# Fitting a nanobody to an archaeal thioredoxin

A patch of protein surface that mixes oily side chains, charges and exposed backbone is an awkward thing to bind. A partner has to cover the oily parts without leaving polar groups buried and unpaired. The target here, a thioredoxin family protein from a Thermoplasmata archaeon, presents such a patch, built mostly from loops.

Target sequence: MEKWGAEAFQGNRLDRPGDWGICFLADWCPFCRAYVRVFKKLDGAAPFPLAIADVTDLDSPLWDSFHIDVVPTLVAFRDGKAIWRKDGERMVGLTARDLDELRKALAR

Starting nanobody: EVQLVESGGGLVQAGESLRLSCAASGSLADASMVGWYRQPPGKQREGVAAIFIDGSLYYAESVKGRFAISKANAKNTVYLQMNSLRPEDTAVYYCKVFIGGRGYWGQGTQVTVSS

Predicted structure:
Amino acid sequence: MEKWGAEAFQGNRLDRPGDWGICFLADWCPFCRAYVRVFKKLDGAAPFPLAIADVTDLDSPLWDSFHIDVVPTLVAFRDGKAIWRKDGERMVGLTARDLDELRKALAR
Amino acid sequence: EVQLVESGGGLVQAGESLRLSCAASGSLADASMVGWYRQPPGKQREGVAAIFIDGSLYYAESVKGRFAISKANAKNTVYLQMNSLRPEDTAVYYCKVFIGGRGYWGQGTQVTVSS
């Protein structure tokens, strides 16, 4: 599973074609550490590739470009455009069901 | 909902010191990150200093050795001690905390350093 910084993006667009499930994660956040195990385990189970957008750096432009107020945050991209998004729930984060919803969004 | 209120900004001359405070309405003991950002005139907001949940510290290279971040959990307050201030430290300073995976911002306090 690839881990990308801001260099993989232009503003609020992913600089890659096709469908992607991308989770924005910061290493210092316990909810991100918990979810990364779930997210990596589901890699290969999805009909599209998964990647991590790393926002560990406080100065990452991704915080502003995607208006990230919560980590982890899960986003579906289609041909560079964000088409679906789920911010982690406060005190919970994200779950495997959130990836199922992302899959449904990309099936449309 | 967590509210953050910054104080301690002002106008000072180069070489002087200021201490910023950020009072939180919720407990900072469980915060995964508490920190200070600044936005210089006409520039993007940038990280200045942070304390992470494991106790590790972050400082921007431009402030290392001059600024010190601390927190007092009993008072739910984050501090930024700013020594040897320079004109390029002029900015609006913001407090930010992450609690429960969610980030909260203060309103900002102006720091102006004249030469």
């Amino acid at each position: 599973m690839e881990k990308w910084g801001a260099e993989a993006f232009q503003g609020n667009r992913l600089d890659r074609p096709g469908d992607w499930g991308i989770c924005f994660l910061a290493d210092w956040c316990p909810f991100c550490r918990a979810y990364v195990r779930v997210f990596k385990k589901l890699d290969g189970a999805a009909p599209f590739p998964l990647a991590i957008a790393d926002v560990t750096d406080l100065d990452s432009p991704l915080w502003d470009s995607f208006h990230i107020d919560v980590v982890p945050t899960l986003v579906a991209f289609r041909d560079g455009k964000a088409i679906w998004r789920k911010d982690g729930e406060r005190m919970v984060g994200l779950t495997a069901r959130d990836l199922d919803e992302l899959r449904k969004a990309l099936a449309r | 909902e967590v509210q953050l209120v910054e104080s301690g900004g002002g106008l000072v001359q180069a070489g002087e010191s200021l201490r910023l405070s950020c009072a939180a309405s919720g407990s900072l003991a469980d915060a995964s990150m508490v920190g200070w950002y600044r936005q210089p005139p006409g520039k993007q907001r940038e990280g200045v200093a942070a304390i992470f949940i494991d106790g590790s510290l972050y400082y921007a290279e431009s402030v290392k050795g001059r600024f010190a971040i601390s927190k007092a959990n009993a008072k739910n307050t984050v501090y930024l001690q700013m020594n040897s201030l320079r004109p390029e430290d002029t900015a609006v300073y913001y407090c930010k905390v992450f609690i429960g995976g969610r980030g909260y911002w203060g309103q900002g306090t102006q720091v102006t350093v004249s030469s």

All structures and binding outcomes here are computed, not measured. Residues are numbered sequentially along each chain, without an antibody numbering scheme.

## Trial 1

Four substitutions come together: S to T at position 32 (CDR1), I to T at 53 (CDR2), and G to D at 100 and G to S at 101 (CDR3). The first two positions touch target P30, while the glycines form backbone hydrogen bonds with target M91 and V71, respectively.

If these go ahead, the starting design is predicted to remain much the better binder. The variant finds no reliable pose, and no single substitution can be blamed.

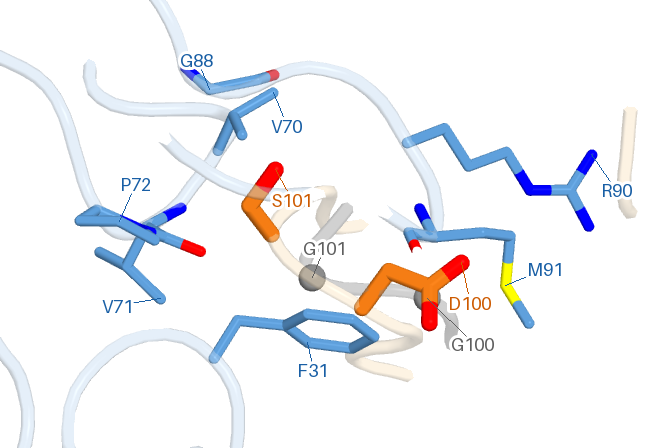
G to D at 100 and G to S at 101, overlaid on the starting pose near target F31, V71 and M91, with old side chains gray, new ones orange and target residues blue. Throughout, dashed lines are the polar contacts of just the one model drawn; only those that persist from model to model count as bonds in the text.

## Trial 2

This set is L to I at position 28, S to A at 32, I to L at 53 and Y to L at 58. Binder L28 has no lasting target contact, S32 and I53 meet target P30, and Y58 rests against target L58.

In the model, the set appears to boost binding, and it becomes the current lead. A32 now touches target W28, L53 only grazes P30, binder L58 keeps the leucine contact, and I28 stays uninvolved. The credit cannot be divided among them.

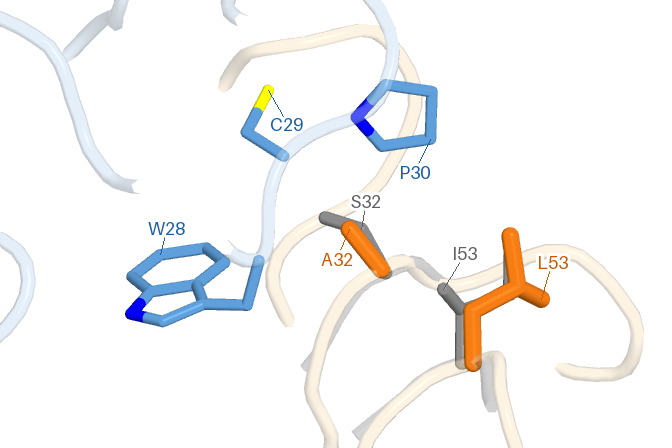
S to A at 32 and I to L at 53, beside target W28, C29 and P30.

## Trial 3

Next is G to V at position 101, where the glycine bonds backbone to backbone with target V71.

Were the binder to take on this valine, the expected result would be improved binding, so it is kept. The bond survives, and the side chain nestles against target F31, V70 and V71. Covering these oily groups probably outweighs the loss of the neighboring bond between binder G100 and target M91.

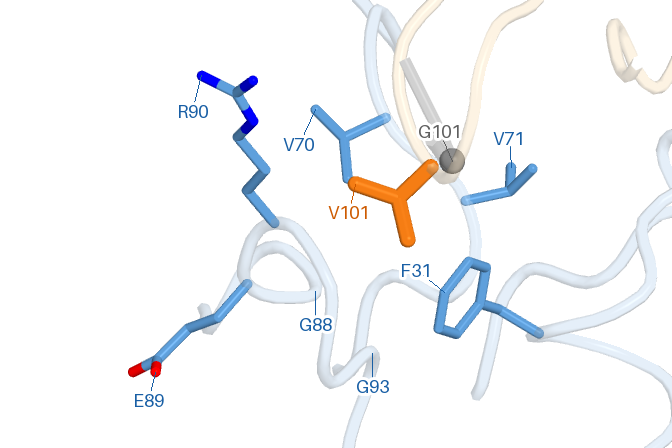
G to V at 101, among target F31, V70 and V71.

## Trial 4

G to N at position 100 replaces a glycine that now only brushes target C29 and F31.

Following this substitution, the binder is predicted to hold the target more tightly, and N100 joins the current lead. It lies against target F31, R90 and M91 and hydrogen bonds to the M91 backbone, while binder V101 gains contact with target E89. The amide seems to supply both surface contact and a polar partner.

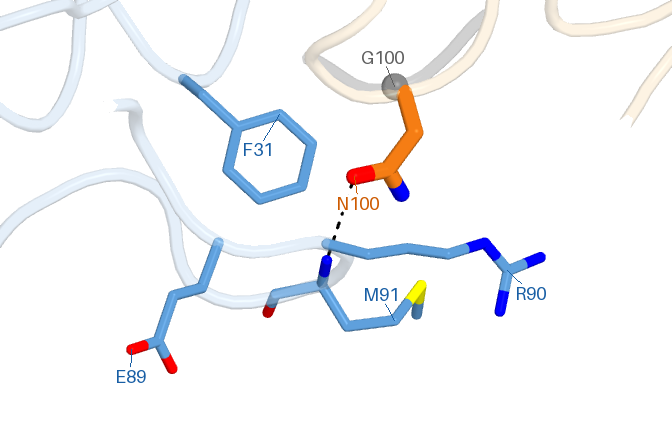
G to N at 100, near target F31, R90 and M91.

## Trial 5

V to G at position 101 removes a side chain that touches target F31, V70 and E89.

When glycine returns, the modelled complex is far weaker, with no dependable pose. Glycine served here in earlier designs, so with N100 present the loop may rely on valine's packing and stiffness.

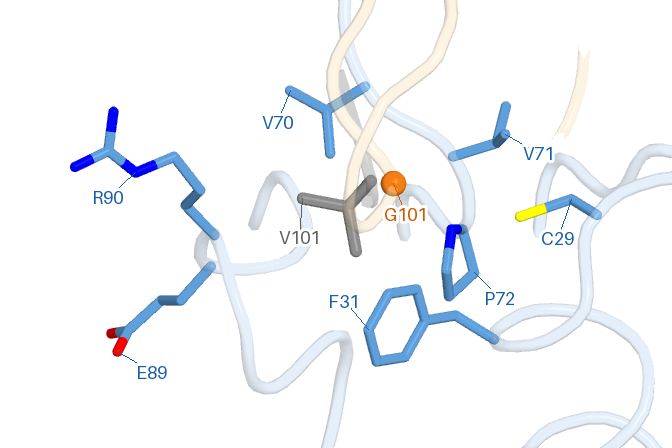
V to G at 101, near target F31, V70 and E89.

## Trial 6

A to L at position 32 enlarges a residue that sits against target W28.

If leucine goes in, the current lead is predicted to be the better binder by a wide margin. L32 reaches target W28, C29 and P30, but binder M33 shifts from W28 to target L58, and binder L58 loses its contact. The extra bulk may push the neighbors out of place.

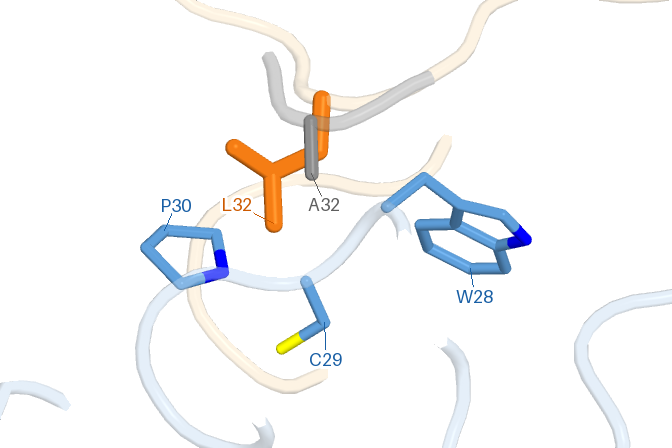
A to L at 32, beside target W28, C29 and P30.

## Trial 7

G to N at position 103 alters a CDR3 residue whose backbone bonds with that of target D69.

Computationally, asparagine appears to compromise binding severely, and no convincing pose emerges. This spot may need glycine's small size or backbone freedom.

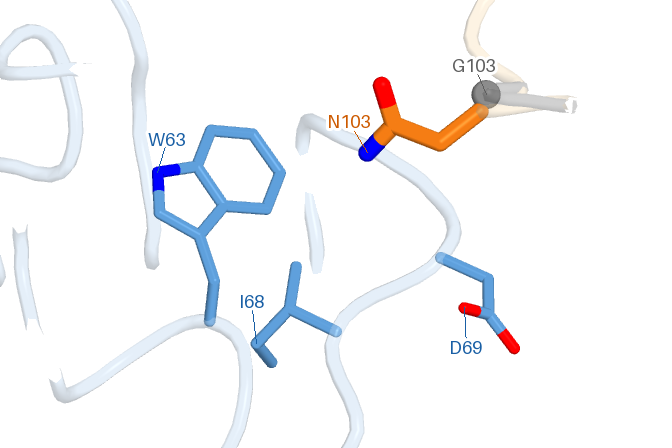
G to N at 103, overlaid on the current lead's pose near target W63, I68 and D69.

## Trial 8

L to R at position 58 swaps out the CDR2 leucine that leans on target L58.

With arginine, the predicted result is an improvement in binding, and the substitution is carried forward. R58 forms salt bridges with target D57 and D59. These acids flank the target's leucine, and pairing with them seems worth more than the oily contact.

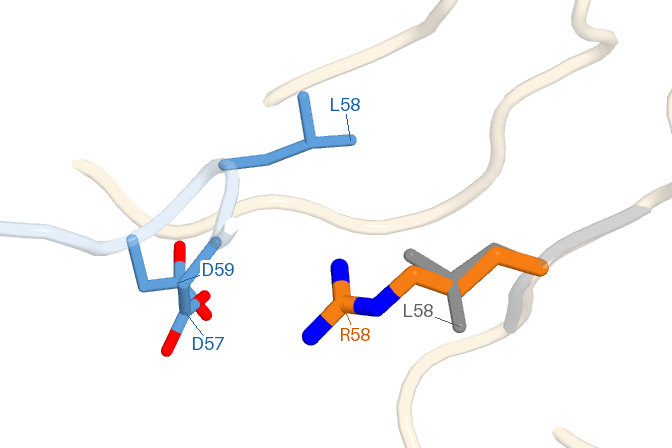
L to R at 58, facing target D57, L58 and D59.

## Trial 9

A to Y at position 50 changes a CDR2 residue that just skims target L58.

Following this substitution, the binder is expected to bind less tightly. Y50 meets target L58 and hydrogen bonds to D59, but binder Y37 loses L58 and binder R58 loses its bridge to D59. The ring seems to compete for partners already well served.

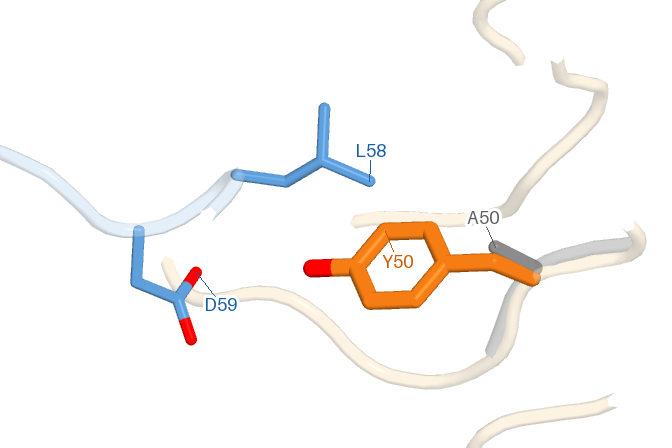
A to Y at 50, next to target L58 and D59.

## Trial 10

R to Y at position 58 puts the starting residue in place of the arginine that bridges target D57 and D59.

When tyrosine is introduced, the predicted complex is much weaker and has no trustworthy pose. Losing the charge pairing is a likely cause, though it does not fully explain the drop, since the starting design docks with tyrosine here.

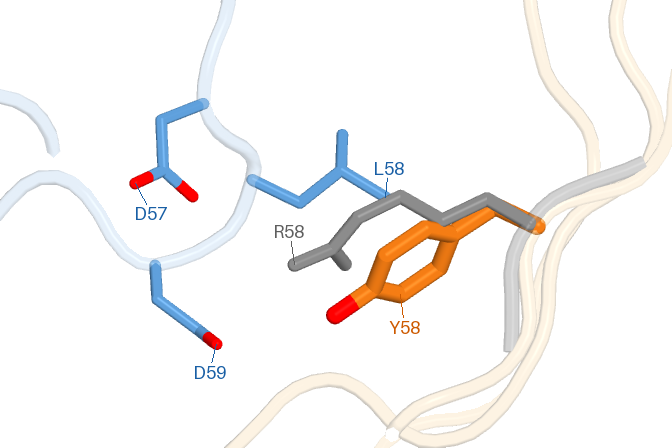
R to Y at 58, overlaid on the current lead's pose near target D57, L58 and D59.

## Trial 11

G to Y at position 103 adds a ring to the residue that bonds with the backbone of target D69.

If this goes ahead, the current lead is predicted to bind far better than the variant. Y103 keeps the bond and reaches target W28 and W63, but binder F98 loses W63, Y37 loses target L58, and R58 loses D59. Together with the asparagine result, this suggests there is little room for a side chain.

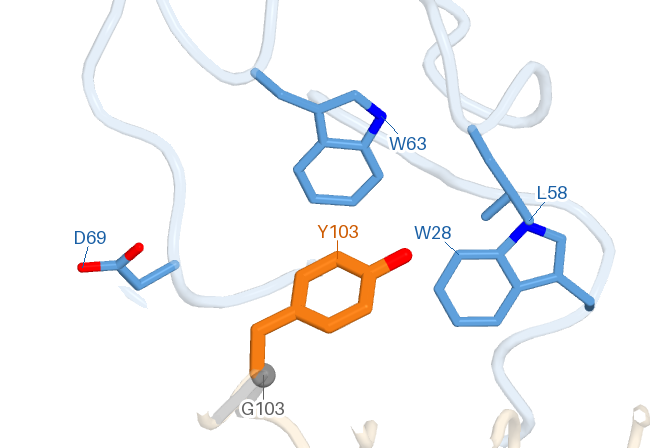
G to Y at 103, near target W28, W63 and D69.

## Trial 12

N to I at position 100 replaces the amide that touches target F31, R90 and M91 and bonds to the M91 backbone.

In the model, isoleucine appears to compromise binding badly. It touches the same residues but cannot make the hydrogen bond, and binder V101 loses target E89. An oily group may leave the M91 backbone covered but unpaired.

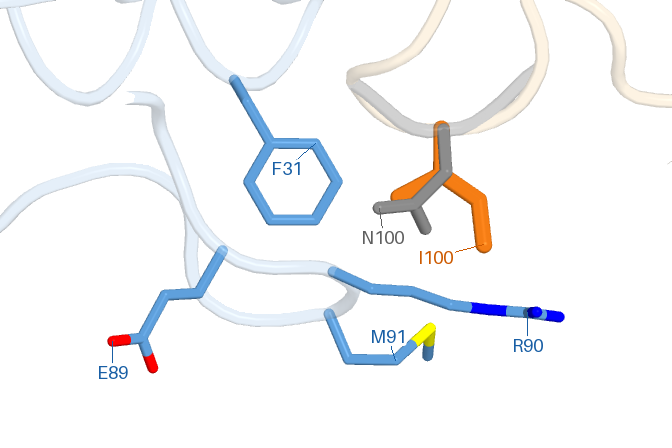
N to I at 100, near target F31, R90 and M91.

## Trial 13

F to L at position 98 changes the CDR3 ring that spans target W28, W63, V70 and V71.

Were the binder to adopt leucine, a large loss of binding would be expected. Of those contacts only W28 remains, and binder R58 loses its bridge to target D59. Leucine probably lacks the reach and flat face to cover this cluster.

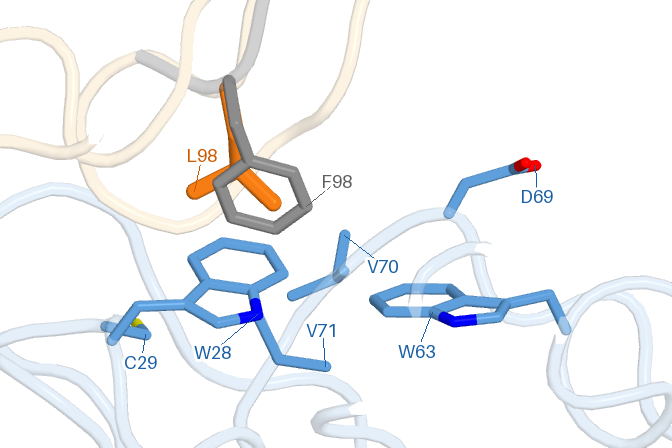
F to L at 98, among target W28, W63, V70 and V71.

## Trial 14

F to Y at position 52 adds a hydroxyl to the CDR2 ring lying against target W28 and L58.

Following this substitution, the binder is predicted to bind about as tightly as the current lead, which stays unchanged. Y52 keeps W28 but not L58, suggesting that the tryptophan contact is the more important.

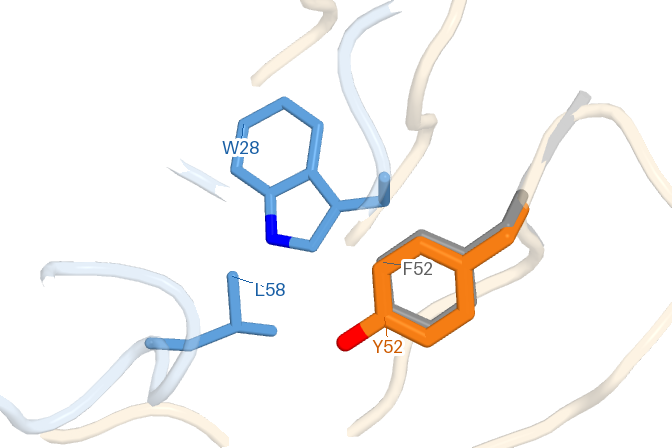
F to Y at 52, beside target W28 and L58.

## Trial 15

N to G at position 100 removes the side chain that meets target F31, R90 and M91.

When glycine is restored, the modelled complex is weaker, though less drastically than with isoleucine. G100 only brushes target C29 and F31, the M91 bond is gone, and binder V101 loses target E89. An empty space here seems to cost less than an oily filler.

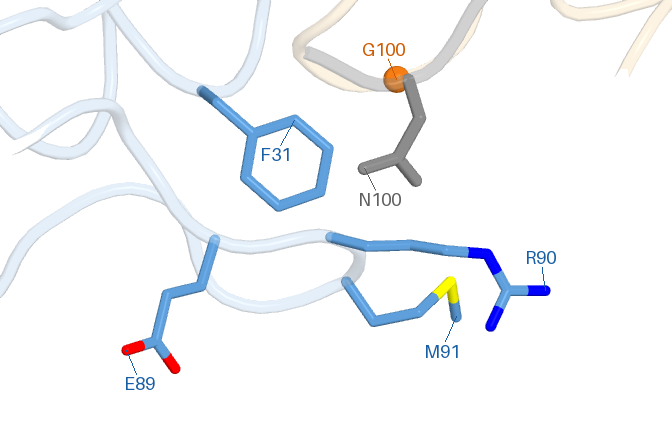
N to G at 100, near target F31, R90 and M91.

## Trial 16

F to I at position 98 exchanges the ring contacting target W28, W63, V70 and V71 for a branched side chain.

If isoleucine goes in, the current lead is predicted to be much the better binder. The variant has no credible pose. As with leucine, hydrophobicity alone seems insufficient.

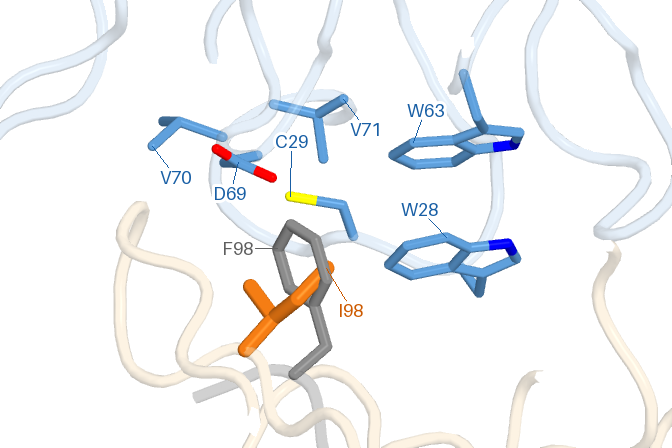
F to I at 98, among target W28, W63, V70 and V71.

## What this target wants

The best design overall comes from trial 8. It carries I28, A32, L53, R58, N100 and V101, has a confidently modelled interface, and is predicted to bind far better than the start.

Final nanobody: EVQLVESGGGLVQAGESLRLSCAASGSIADAAMVGWYRQPPGKQREGVAAIFLDGSLRYAESVKGRFAISKANAKNTVYLQMNSLRPEDTAVYYCKVFINVRGYWGQGTQVTVSS

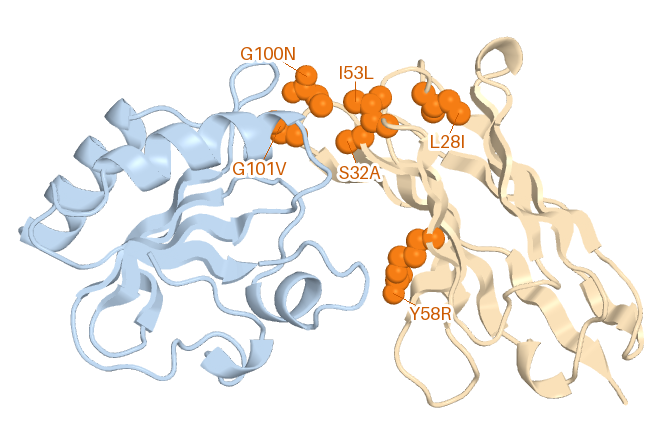
The final complex, with the target pale blue, the binder pale orange and side chains that differ from the start as orange spheres.

The predictions favor a CDR3 with an aromatic ring at 98 over target W28, W63, V70 and V71, an amide at 100 to pair with the M91 backbone, and a compact oily side chain at 101 against F31 and V70. Backbone bonds from binder 101 and 103 to target V71 and D69 anchor this loop, with glycine preferred at 103.

Elsewhere they favor arginine at 58 for target D57 and D59, and either phenylalanine or tyrosine at 52 against W28. Binder M33 also meets W28, while framework Y37 and G47 engage target L58 and D59, though these three are never varied.

They argue against an aliphatic residue at 98, an oily one at 100, stripping the side chain from 101, and bulk at 32, 50 or 103, where new contacts come at the expense of existing ones.